A nanobody against a flatworm C2 domain

The surface covered by this nanobody lay mostly along the beta strands of a C2 domain-containing protein from Platyhelminthes, and took in neighboring loops and a stretch of helix. It offered a mix of hydrophobic side chains, charged groups and exposed backbone. All structures and outcomes described here were computational predictions, and none was checked by experiment.

The target sequence: MNVFVRVKVIEARQLQGANISPICKVNCYNQAKQTRVKNSSNSPYWGETFFFNFRVSPAVLMEQMIQFGVFNSRHLRSDALVGNFKFDLAIAYEEDGHCVLNKWLLLCDPEDTMSGPKGYLKMSIVILGPGDEPPSMKCTDDENEDIES

The starting nanobody: DVQLVESGGGSVQAGGSLRLSCAASGKTSNTNAMGWFRQAPGKEREGVAAGNTKTGKTYYADSVKGRFTVSLDNAENTVYLQMNSLKPEDTALYYCAALRQSSGDNLWNSIIDYWGQGTQVTVSS

Here is the predicted structure of the unmutated complex.
């Protein structure tokens, strides 16, 4: 089945760390996307949208995860993980309209489960399966189509 | 929709104890965890403790480990926070939250679905 996943990485708050320059990396079905870096902020606003397209059986779809990682982008060094969140695609697909909109995710250090939260990430996710109508008609504000002008 | 009602806040001397309660009502079909957050004056809201309602697994911030205990009463849809050895630094507005834990067994991988209105805890030295 052809699957379309739209992810909006909106903002983060209370990111742990001193003098960090956060970037959000999104991984889905061996496809990696990332936001622009935000310099010197523990509460970045990105507002960036990514699309993932892949073809899988329904059983494989229900086993897939999308992973959000917020990293500190460091000059001349590898990015350092601030906090992580793994999200089962099945959870979003089973929702009415196949979406999870404008929800805060609790970011954690997966290697130190005894530590507290590493920050919060606000995101939206929409999933289209085969035969589905575009989820934007169900899960987005329709007022935006005639604005700005 | 879900309503979360906190109670049990109040004033106490340093070293004292308080027990907070949060009763959930309404439809909670997608939530599988309950948690406590707090917001001190001039600070952002932070996670304190949480419990998964299906597995009973609990999570604590480093600053409260060994002093606070979360417990769940699934029959009453209520989460409790027992706060012992209270410090002035624990002074905050404490919020209950309904959470949706991804994968069903890891509390630090949670979506925050609903908030309560908060209950004030004040610890004087």
């Amino acid at each position: 089945m052809n699957v379309f996943v739209r992810v909006k990485v909106i903002e983060a708050r209370q990111l742990q760390g001193a003098n960090i320059s956060p970037i959000c990396k999104v991984n889905c079905y061996n496809q990696a996307k990332q936001t622009r870096v935000k310099n010197s902020s523990n509460s970045p606003y990105w507002g960036e949208t990514f699309f993932f397209n892949f073809r899988v059986s329904p059983a494989v779809l229900m086993e897939q995860m999308i992973q959000f990682g917020v990293f500190n982008s460091r000059h001349l060094r590898s990015d350092a993980l601030v906090g992580n969140f793994k999200f089962d695609l099945a959870i979003a697909y089973e929702e009415d309209g196949h979406c999870v909109l404008n929800k805060w995710l609790l970011l954690c250090d997966p290697e130190d489960t005894m530590s507290g939260p590493k920050g919060y990430l606000k995101m939206s996710i929409v999933i289209l399966g085969p035969g589905d109508e575009p989820p934007s008609m169900k899960c987005t504000d329709d007022e935006n189509e005639d604005i700005e002008s | 929709d879900v309503q979360l009602v906190e109670s049990g806040g109040g004033s106490v001397q340093a070293g004292g104890s308080l027990r907070l309660s949060c009763a959930a009502s309404g439809k909670t079909s997608n939530t599988n965890a309950m948690g406590w957050f707090r917001q001190a004056p001039g600070k952002e809201r932070e996670g304190v403790a949480a419990g998964n309602t299906k597995t009973g697994k609990t999570y604590y911030a480093d600053s409260v480990k060994g002093r606070f205990t979360v417990s769940l009463d699934n029959a009453e849809n209520t989460v409790y926070l027992q706060m012992n050895s209270l410090k002035p630094e624990d002074t905050a507005l404490y919020y209950c939250a309904a959470l949706r834990q991804s994968s069903g067994d890891n509390l630090w991988n949670s979506i925050i679905d609903y908030w309560g209105q908060g209950t004030q805890v004040t610890v004087s030295s």

Residues are numbered sequentially along each chain, with no antibody numbering scheme. At the start, the binder made most of its contacts through CDR3, its third variable loop. Its Ser110 and Ile112 formed backbone hydrogen bonds with target Leu106 and Trp104, and its Ile111 rested against target Phe87, Lys103 and Leu105. This design was the first running best.

In round 1, the binder carrying phenylalanine in place of Ser102 was predicted to underperform the running best. The serine had touched target Phe85 and hydrogen bonded to the backbone of Lys86 and Asp88. The ring lay against target Phe87 and Ile91 instead, and binder Arg45 lost its backbone bond to target Gln14. The new hydrophobic contact apparently did not repay the cost of putting bulk so close to the target's strand. Ser102 stayed.

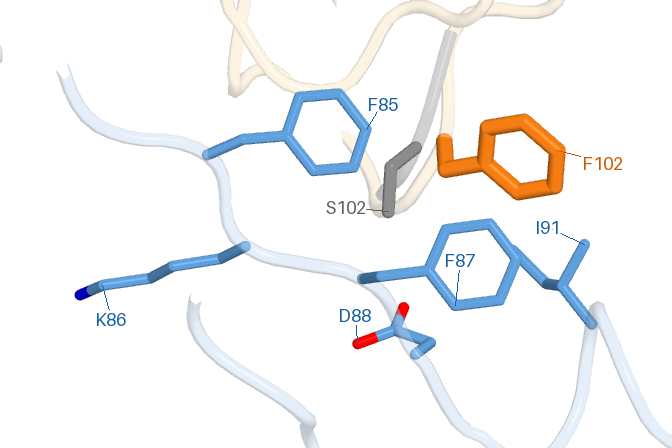
Phenylalanine in place of binder Ser102, with the old side chain gray, the new one orange, and target residues including Phe85, Phe87 and Ile91 blue. The close-ups each come from a single predicted structure, whose polar contacts are dashed; a bond that most other predictions lack is treated as absent in the text.

In round 2, the variant with tyrosine in place of Arg100 was a worse predicted binder than the running best. A salt bridge to target Glu95 gave way to packing against target Ile91. Binder Ile112 gained contact with target Trp104, while binder Ser102 parted from target Phe85. Tyrosine may have offered too little packing to replace the charge pair, and the arginine was retained.

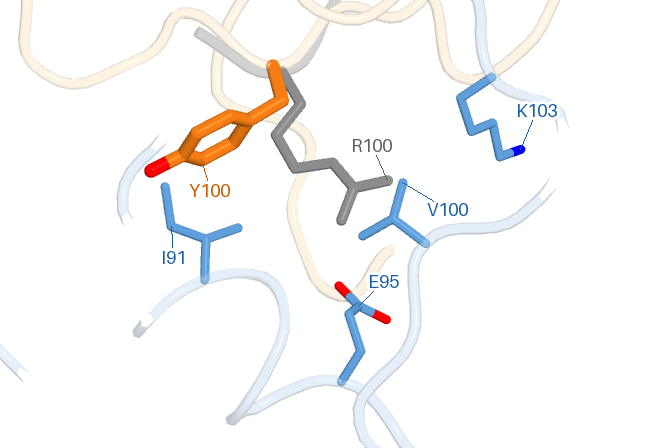
Tyrosine in place of binder Arg100, near target Ile91, Glu95, Val100 and Lys103.

Round 3 combined glycine in place of Ser102, glutamate in place of Asp105 and leucine in place of Ser110. The short version: far better predicted binding. Gly102 gave up the serine's hydrogen bonds and only grazed the target, but its neighbor Ser103 now lay against target Lys86 and paired with its backbone. Binder Leu110 kept the backbone bond to target Leu106 and added side-chain packing there. Binder Glu105 brushed target Thr113, where the aspartate had made no lasting contact, and binder Arg45 gained a backbone bond to target Tyr120.

Glycine is small and flexible, so it may have let the loop settle along the target's strand, although this round could not divide the credit. All three swaps passed into the new running best.

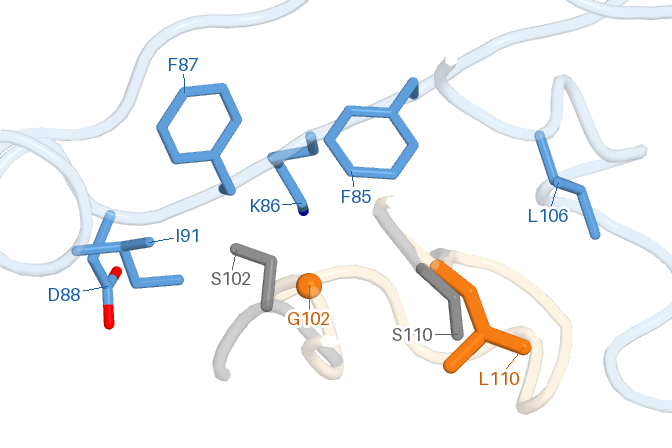
Leucine in place of binder Ser110 and glycine in place of Ser102, with target Phe85, Lys86, Phe87 and Leu106.

In round 4, tryptophan in place of Ile111 was evaluated for its effect on binding, and the prediction was unfavorable. The isoleucine had nestled among target Phe85, Lys103 and Leu105. Tryptophan kept the latter two, left Phe85, and reached target Phe87, Ile91, Val100 and Met123. Touching more residues need not mean fitting better, and this site seemed to suit the shape of isoleucine more than a broad, rigid ring. The swap was dropped.

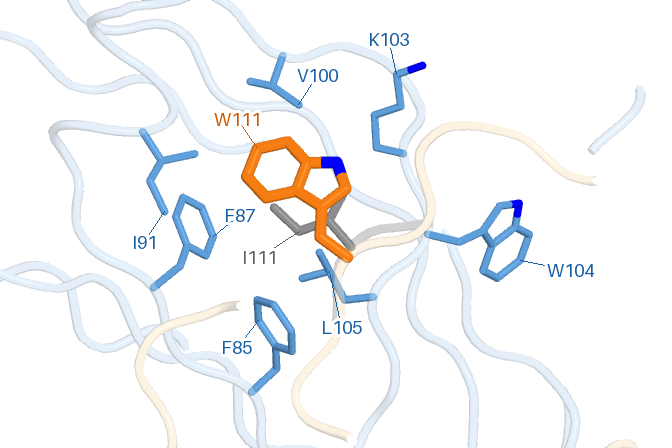
Tryptophan in place of binder Ile111, among target Phe85, Phe87, Lys103 and Leu105.

Round 5 gave the binder threonine in place of Ile111, and the complex was expected to be far less stable than with the running best. The variant could not be placed reliably on the target, so there were no new contacts to read. Threonine branches as isoleucine does, but is smaller and polar, and it probably could not supply the hydrophobic packing against target Phe85 and Leu105. Ile111 remained.

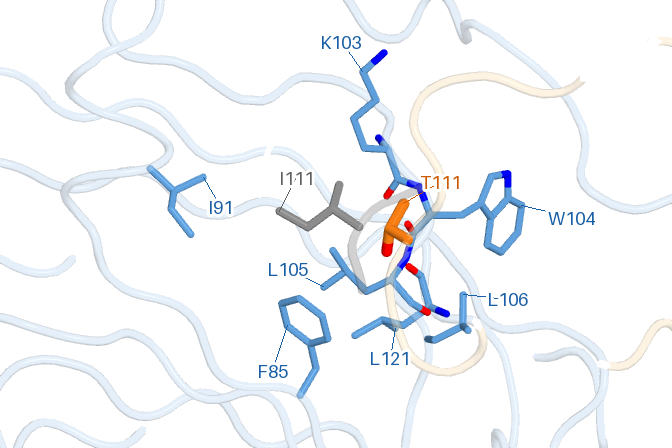
Threonine in place of binder Ile111, laid onto the earlier design's pose beside target Phe85, Lys103 and Leu105.

The round 6 variant had tyrosine in place of Ser103, phenylalanine in place of Asn109 and tyrosine in place of Ile112. It was predicted to engage the target far less strongly than the running best did, and no dependable binding arrangement emerged. Binder Ser103 had hydrogen bonded to target Lys86 and Asp88, and binder Asn109 to the Lys86 backbone. Binder Ile112 had rested on target Trp104, Leu106 and Tyr120. Aromatic rings may have crowded these close-fitting sites, but no single swap could be blamed, and none was kept.

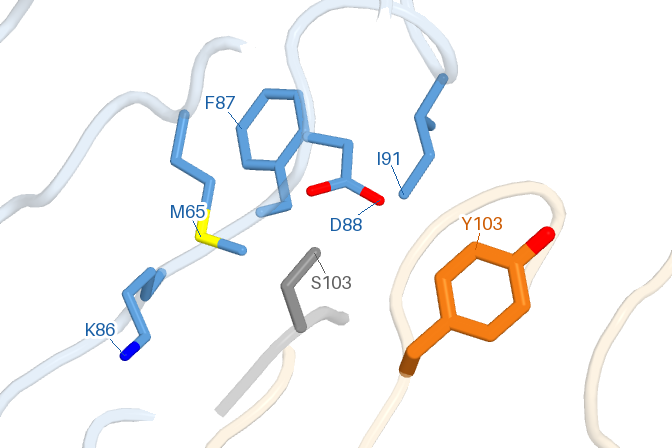
Tyrosine in place of binder Ser103, laid onto the earlier design's pose near target Met65, Lys86, Phe87 and Asp88.

In round 7, the binder carrying arginine in place of Gly102, isoleucine in place of Asn109 and alanine in place of Leu110 fell far below the running best in predicted binding. Its position on the target was uncertain, leaving only the old contacts to reason from. Arginine added bulk beside the target's strand, isoleucine lacked the amide suited to bonding with target Lys86, and alanine had less to lay against target Leu106. Their separate effects were unknown, and all were discarded.

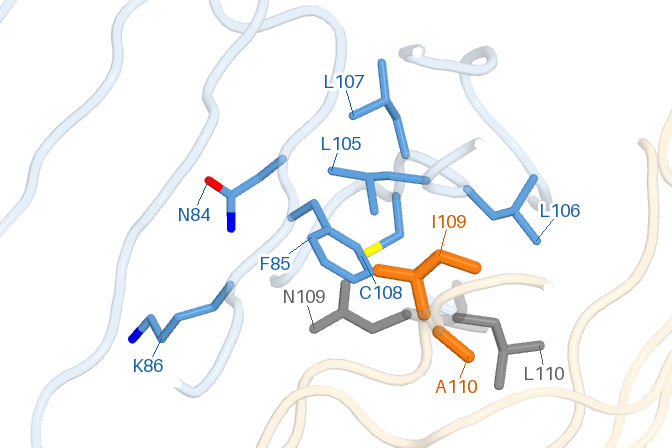
Isoleucine in place of binder Asn109 and alanine in place of Leu110, with target Phe85, Lys86 and Leu106.

In round 8, the variant with glutamate in place of Gly102, aspartate in place of Glu105 and valine in place of Ile112 was a far worse predicted binder than the running best. It yielded no trustworthy model of the complex. Glutamate at binder position 102 might have crowded the strand or repelled target Asp88, and the shorter valine might have covered less of target Trp104, Leu106 and Tyr120. Neither idea was tested alone, and the running best stood.

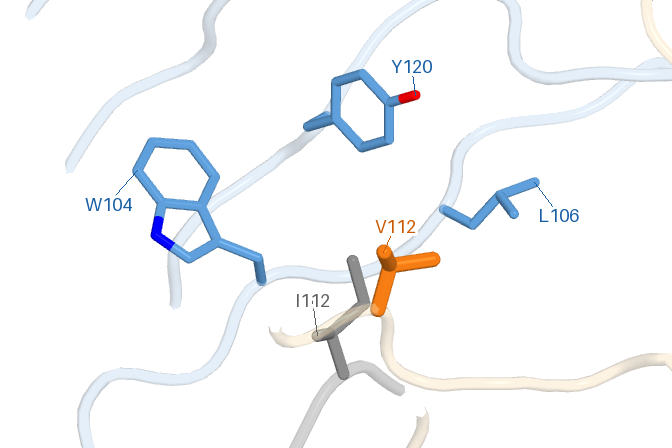
Valine in place of binder Ile112, beside target Trp104, Leu106 and Tyr120.

Round 9 brought valine in place of Ser103, histidine in place of Asn109 and glycine in place of Leu110. In short, predicted binding was far worse. The backbone pairings with target Lys86 and Leu106 survived, but binder Val103 lacked the serine's hydrogen bonds to target Asp88. Binder His109 touched target Phe85 and Cys108 without the asparagine's bond to Lys86. Binder Gly110 lost the packing against target Leu106, and binder Asn106 lost a bond to target Ser115. Backbone pairing thus seemed insufficient without the polar contacts around it, although the swaps could not be judged separately. None was carried forward.

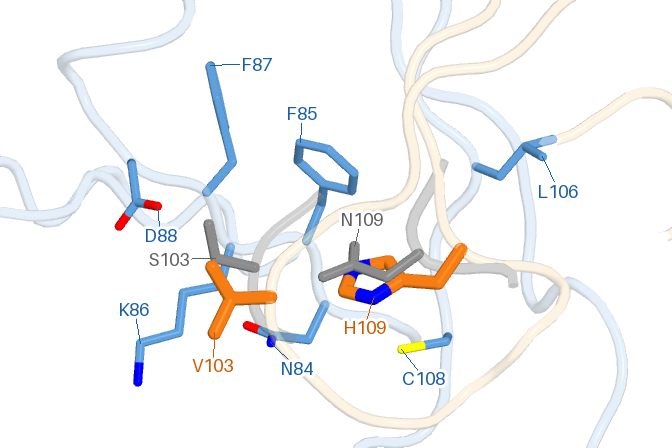
Valine in place of binder Ser103 and histidine in place of Asn109, with target Phe85, Lys86, Asp88 and Cys108.

In round 10, tryptophan in place of Arg100 was evaluated, and the predicted effect on binding was neutral. The salt bridge to target Glu95 disappeared, and the ring spread over target Phe87, Ile91, Glu95 and Val100. Binder Asn30 and Glu44 gained hydrogen bonds, while binder Ile111 and Ile112 each lost some packing. The salt bridge was evidently replaceable, perhaps because tryptophan covered enough surface to compensate where tyrosine had not. With no net gain, Arg100 stayed.

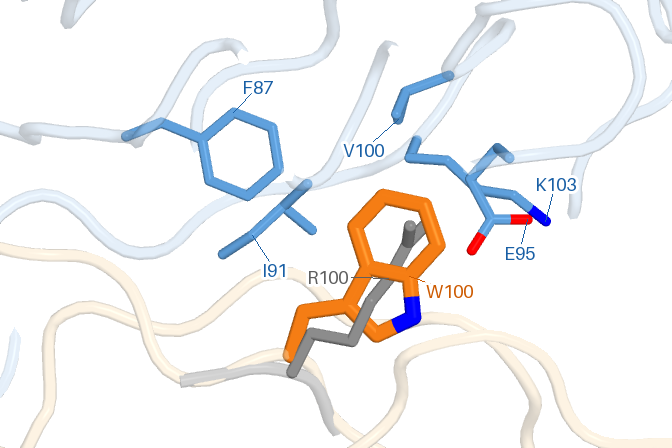
Tryptophan in place of binder Arg100, near target Phe87, Ile91, Glu95 and Val100.

When the binder acquired alanine in place of Tyr114 in round 11, the complex was expected to be about as stable as before. The tyrosine had only skimmed target Glu145, and alanine made no consistent contact. The ring therefore seemed to contribute little to the interface. The running best was unchanged.

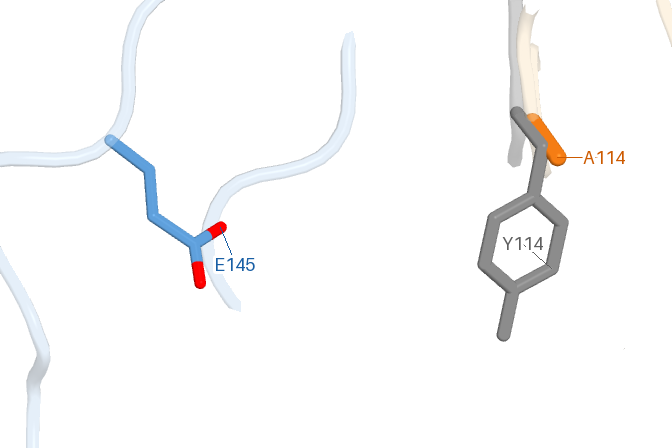
Alanine in place of binder Tyr114, with target Glu145.

The round 12 variant, with tyrosine in place of Asp113, was predicted to engage the target more strongly than the running best did. The aspartate had made a backbone hydrogen bond to target Lys103. Tyrosine lay against both Lys103 and Glu95 of the target and hydrogen bonded to the glutamate. Binder Arg100, meanwhile, gave up its salt bridge to Glu95 and leaned on target Ile91. A neutral ring with a hydroxyl probably suited this spot because it could both pack and bond, while removing a negative charge near an acidic residue. This variant became the running best.

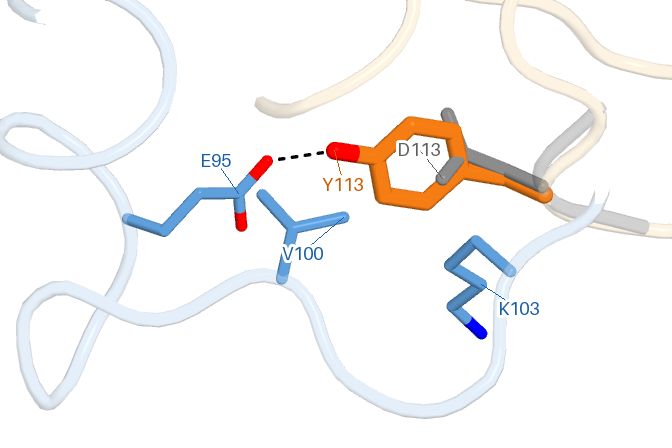
Tyrosine in place of binder Asp113, beside target Glu95, Val100 and Lys103.

In round 13, the binder carrying asparagine in place of Gln101 roughly matched the running best in predicted binding. Both amides made only glancing contact with target Ile91, so shortening the side chain presumably mattered little. Binder Tyr113 gained a backbone bond to target Lys103 without evident benefit, and Gln101 was retained.

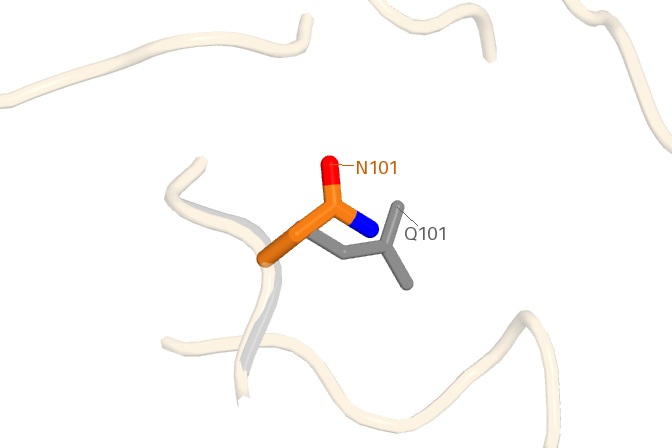
Asparagine in place of binder Gln101, with no target residue close enough to be drawn.

In round 14, the variant with aspartate in place of Asn30, alanine in place of Ser103 and serine in place of Ile111 was a far worse predicted binder than the running best. No reliable placement on the target was found. Binder Asn30 had touched target Glu95, which an aspartate might repel. Alanine removed the hydroxyl available to the backbone of target Asp88, and serine put a small polar group where isoleucine had met target Phe85 and Leu105. That last swap echoed the threonine of round 5, making it a plausible but unproven cause. All three were set aside.

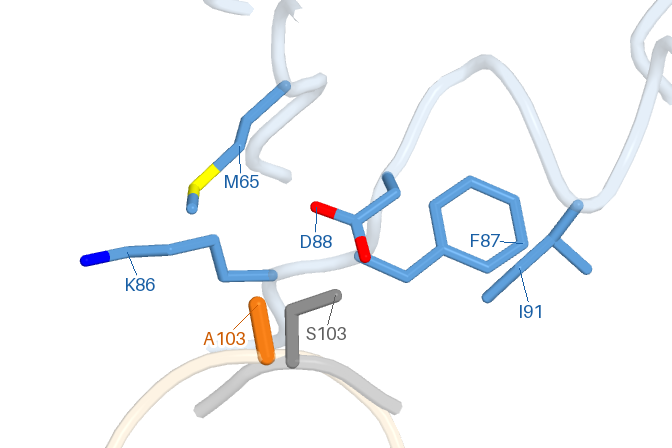
Alanine in place of binder Ser103, near target Met65, Lys86, Phe87 and Asp88.

Round 15 put serine in place of Leu110, restoring the starting residue. The short version: little or no predicted change in binding. Serine kept the backbone bond to target Leu106 but lost the packing. Binder Asn109 gained contact with target Cys108, while binder Asn106 lost hydrogen bonds to target Asp109 and Ser115. The leucine side chain thus appeared dispensable in this background, suggesting that the gain in round 3 owed more to Gly102, Glu105 or both. The running best kept Leu110.

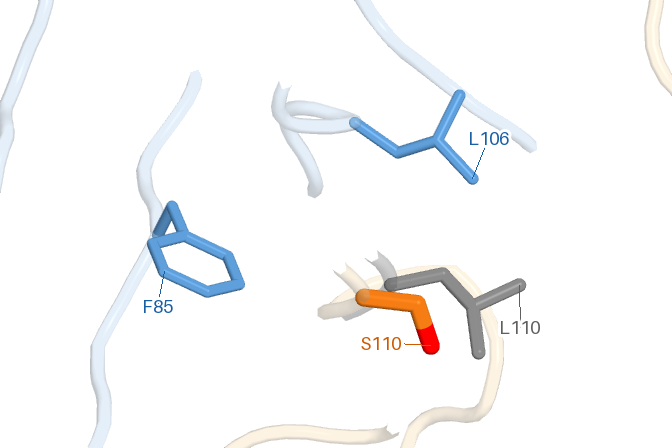
Serine in place of binder Leu110, with target Phe85 and Leu106.

The best design overall came from round 12. It carried glycine in place of Ser102, glutamate in place of Asp105, leucine in place of Ser110 and tyrosine in place of Asp113. It was predicted to bind far better than the starting nanobody, and its interface was modelled with confidence.

The final sequence: DVQLVESGGGSVQAGGSLRLSCAASGKTSNTNAMGWFRQAPGKEREGVAAGNTKTGKTYYADSVKGRFTVSLDNAENTVYLQMNSLKPEDTALYYCAALRQGSGENLWNLIIYYWGQGTQVTVSS

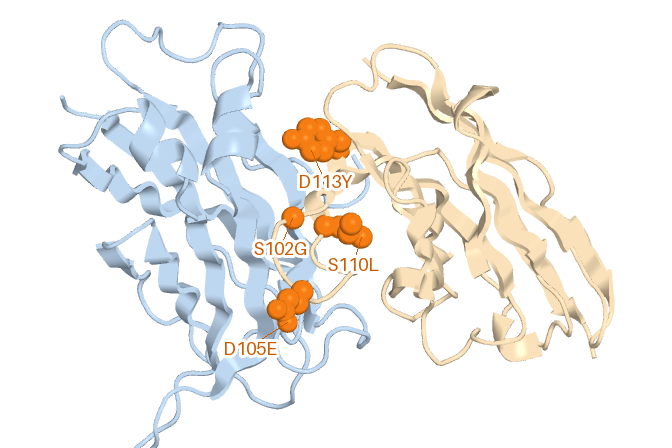
The whole final complex, with the target pale blue, the binder pale orange, and the side chains that differ from the start as orange spheres.

The predictions favored a CDR3 that paired its backbone with the target's strands, joining binder positions 103, 110 and 112 to target Lys86, Leu106 and Trp104. Binder Asn106, Leu107 and Trp108 covered the adjoining target loop, and framework residues Phe37, Glu44 and Arg45 added support, though none of these six was varied. Single swaps gave the clearest side-chain preferences in the binder: a medium-sized hydrophobic isoleucine at 111, tyrosine at 113 against target Glu95 and Lys103, and arginine or tryptophan over tyrosine at 100. Combined swaps pointed less firmly to glycine at 102, small hydrogen-bonding residues at 103 and 109 (serine and asparagine), and isoleucine at 112.

Binder positions 101, 110 and 114 each tolerated the smaller residue tried there alone. What the predictions disfavored was bulk at 102, a polar or oversized side chain at 111, and combinations that removed the hydrogen-bonding groups of Ser103 and Asn109.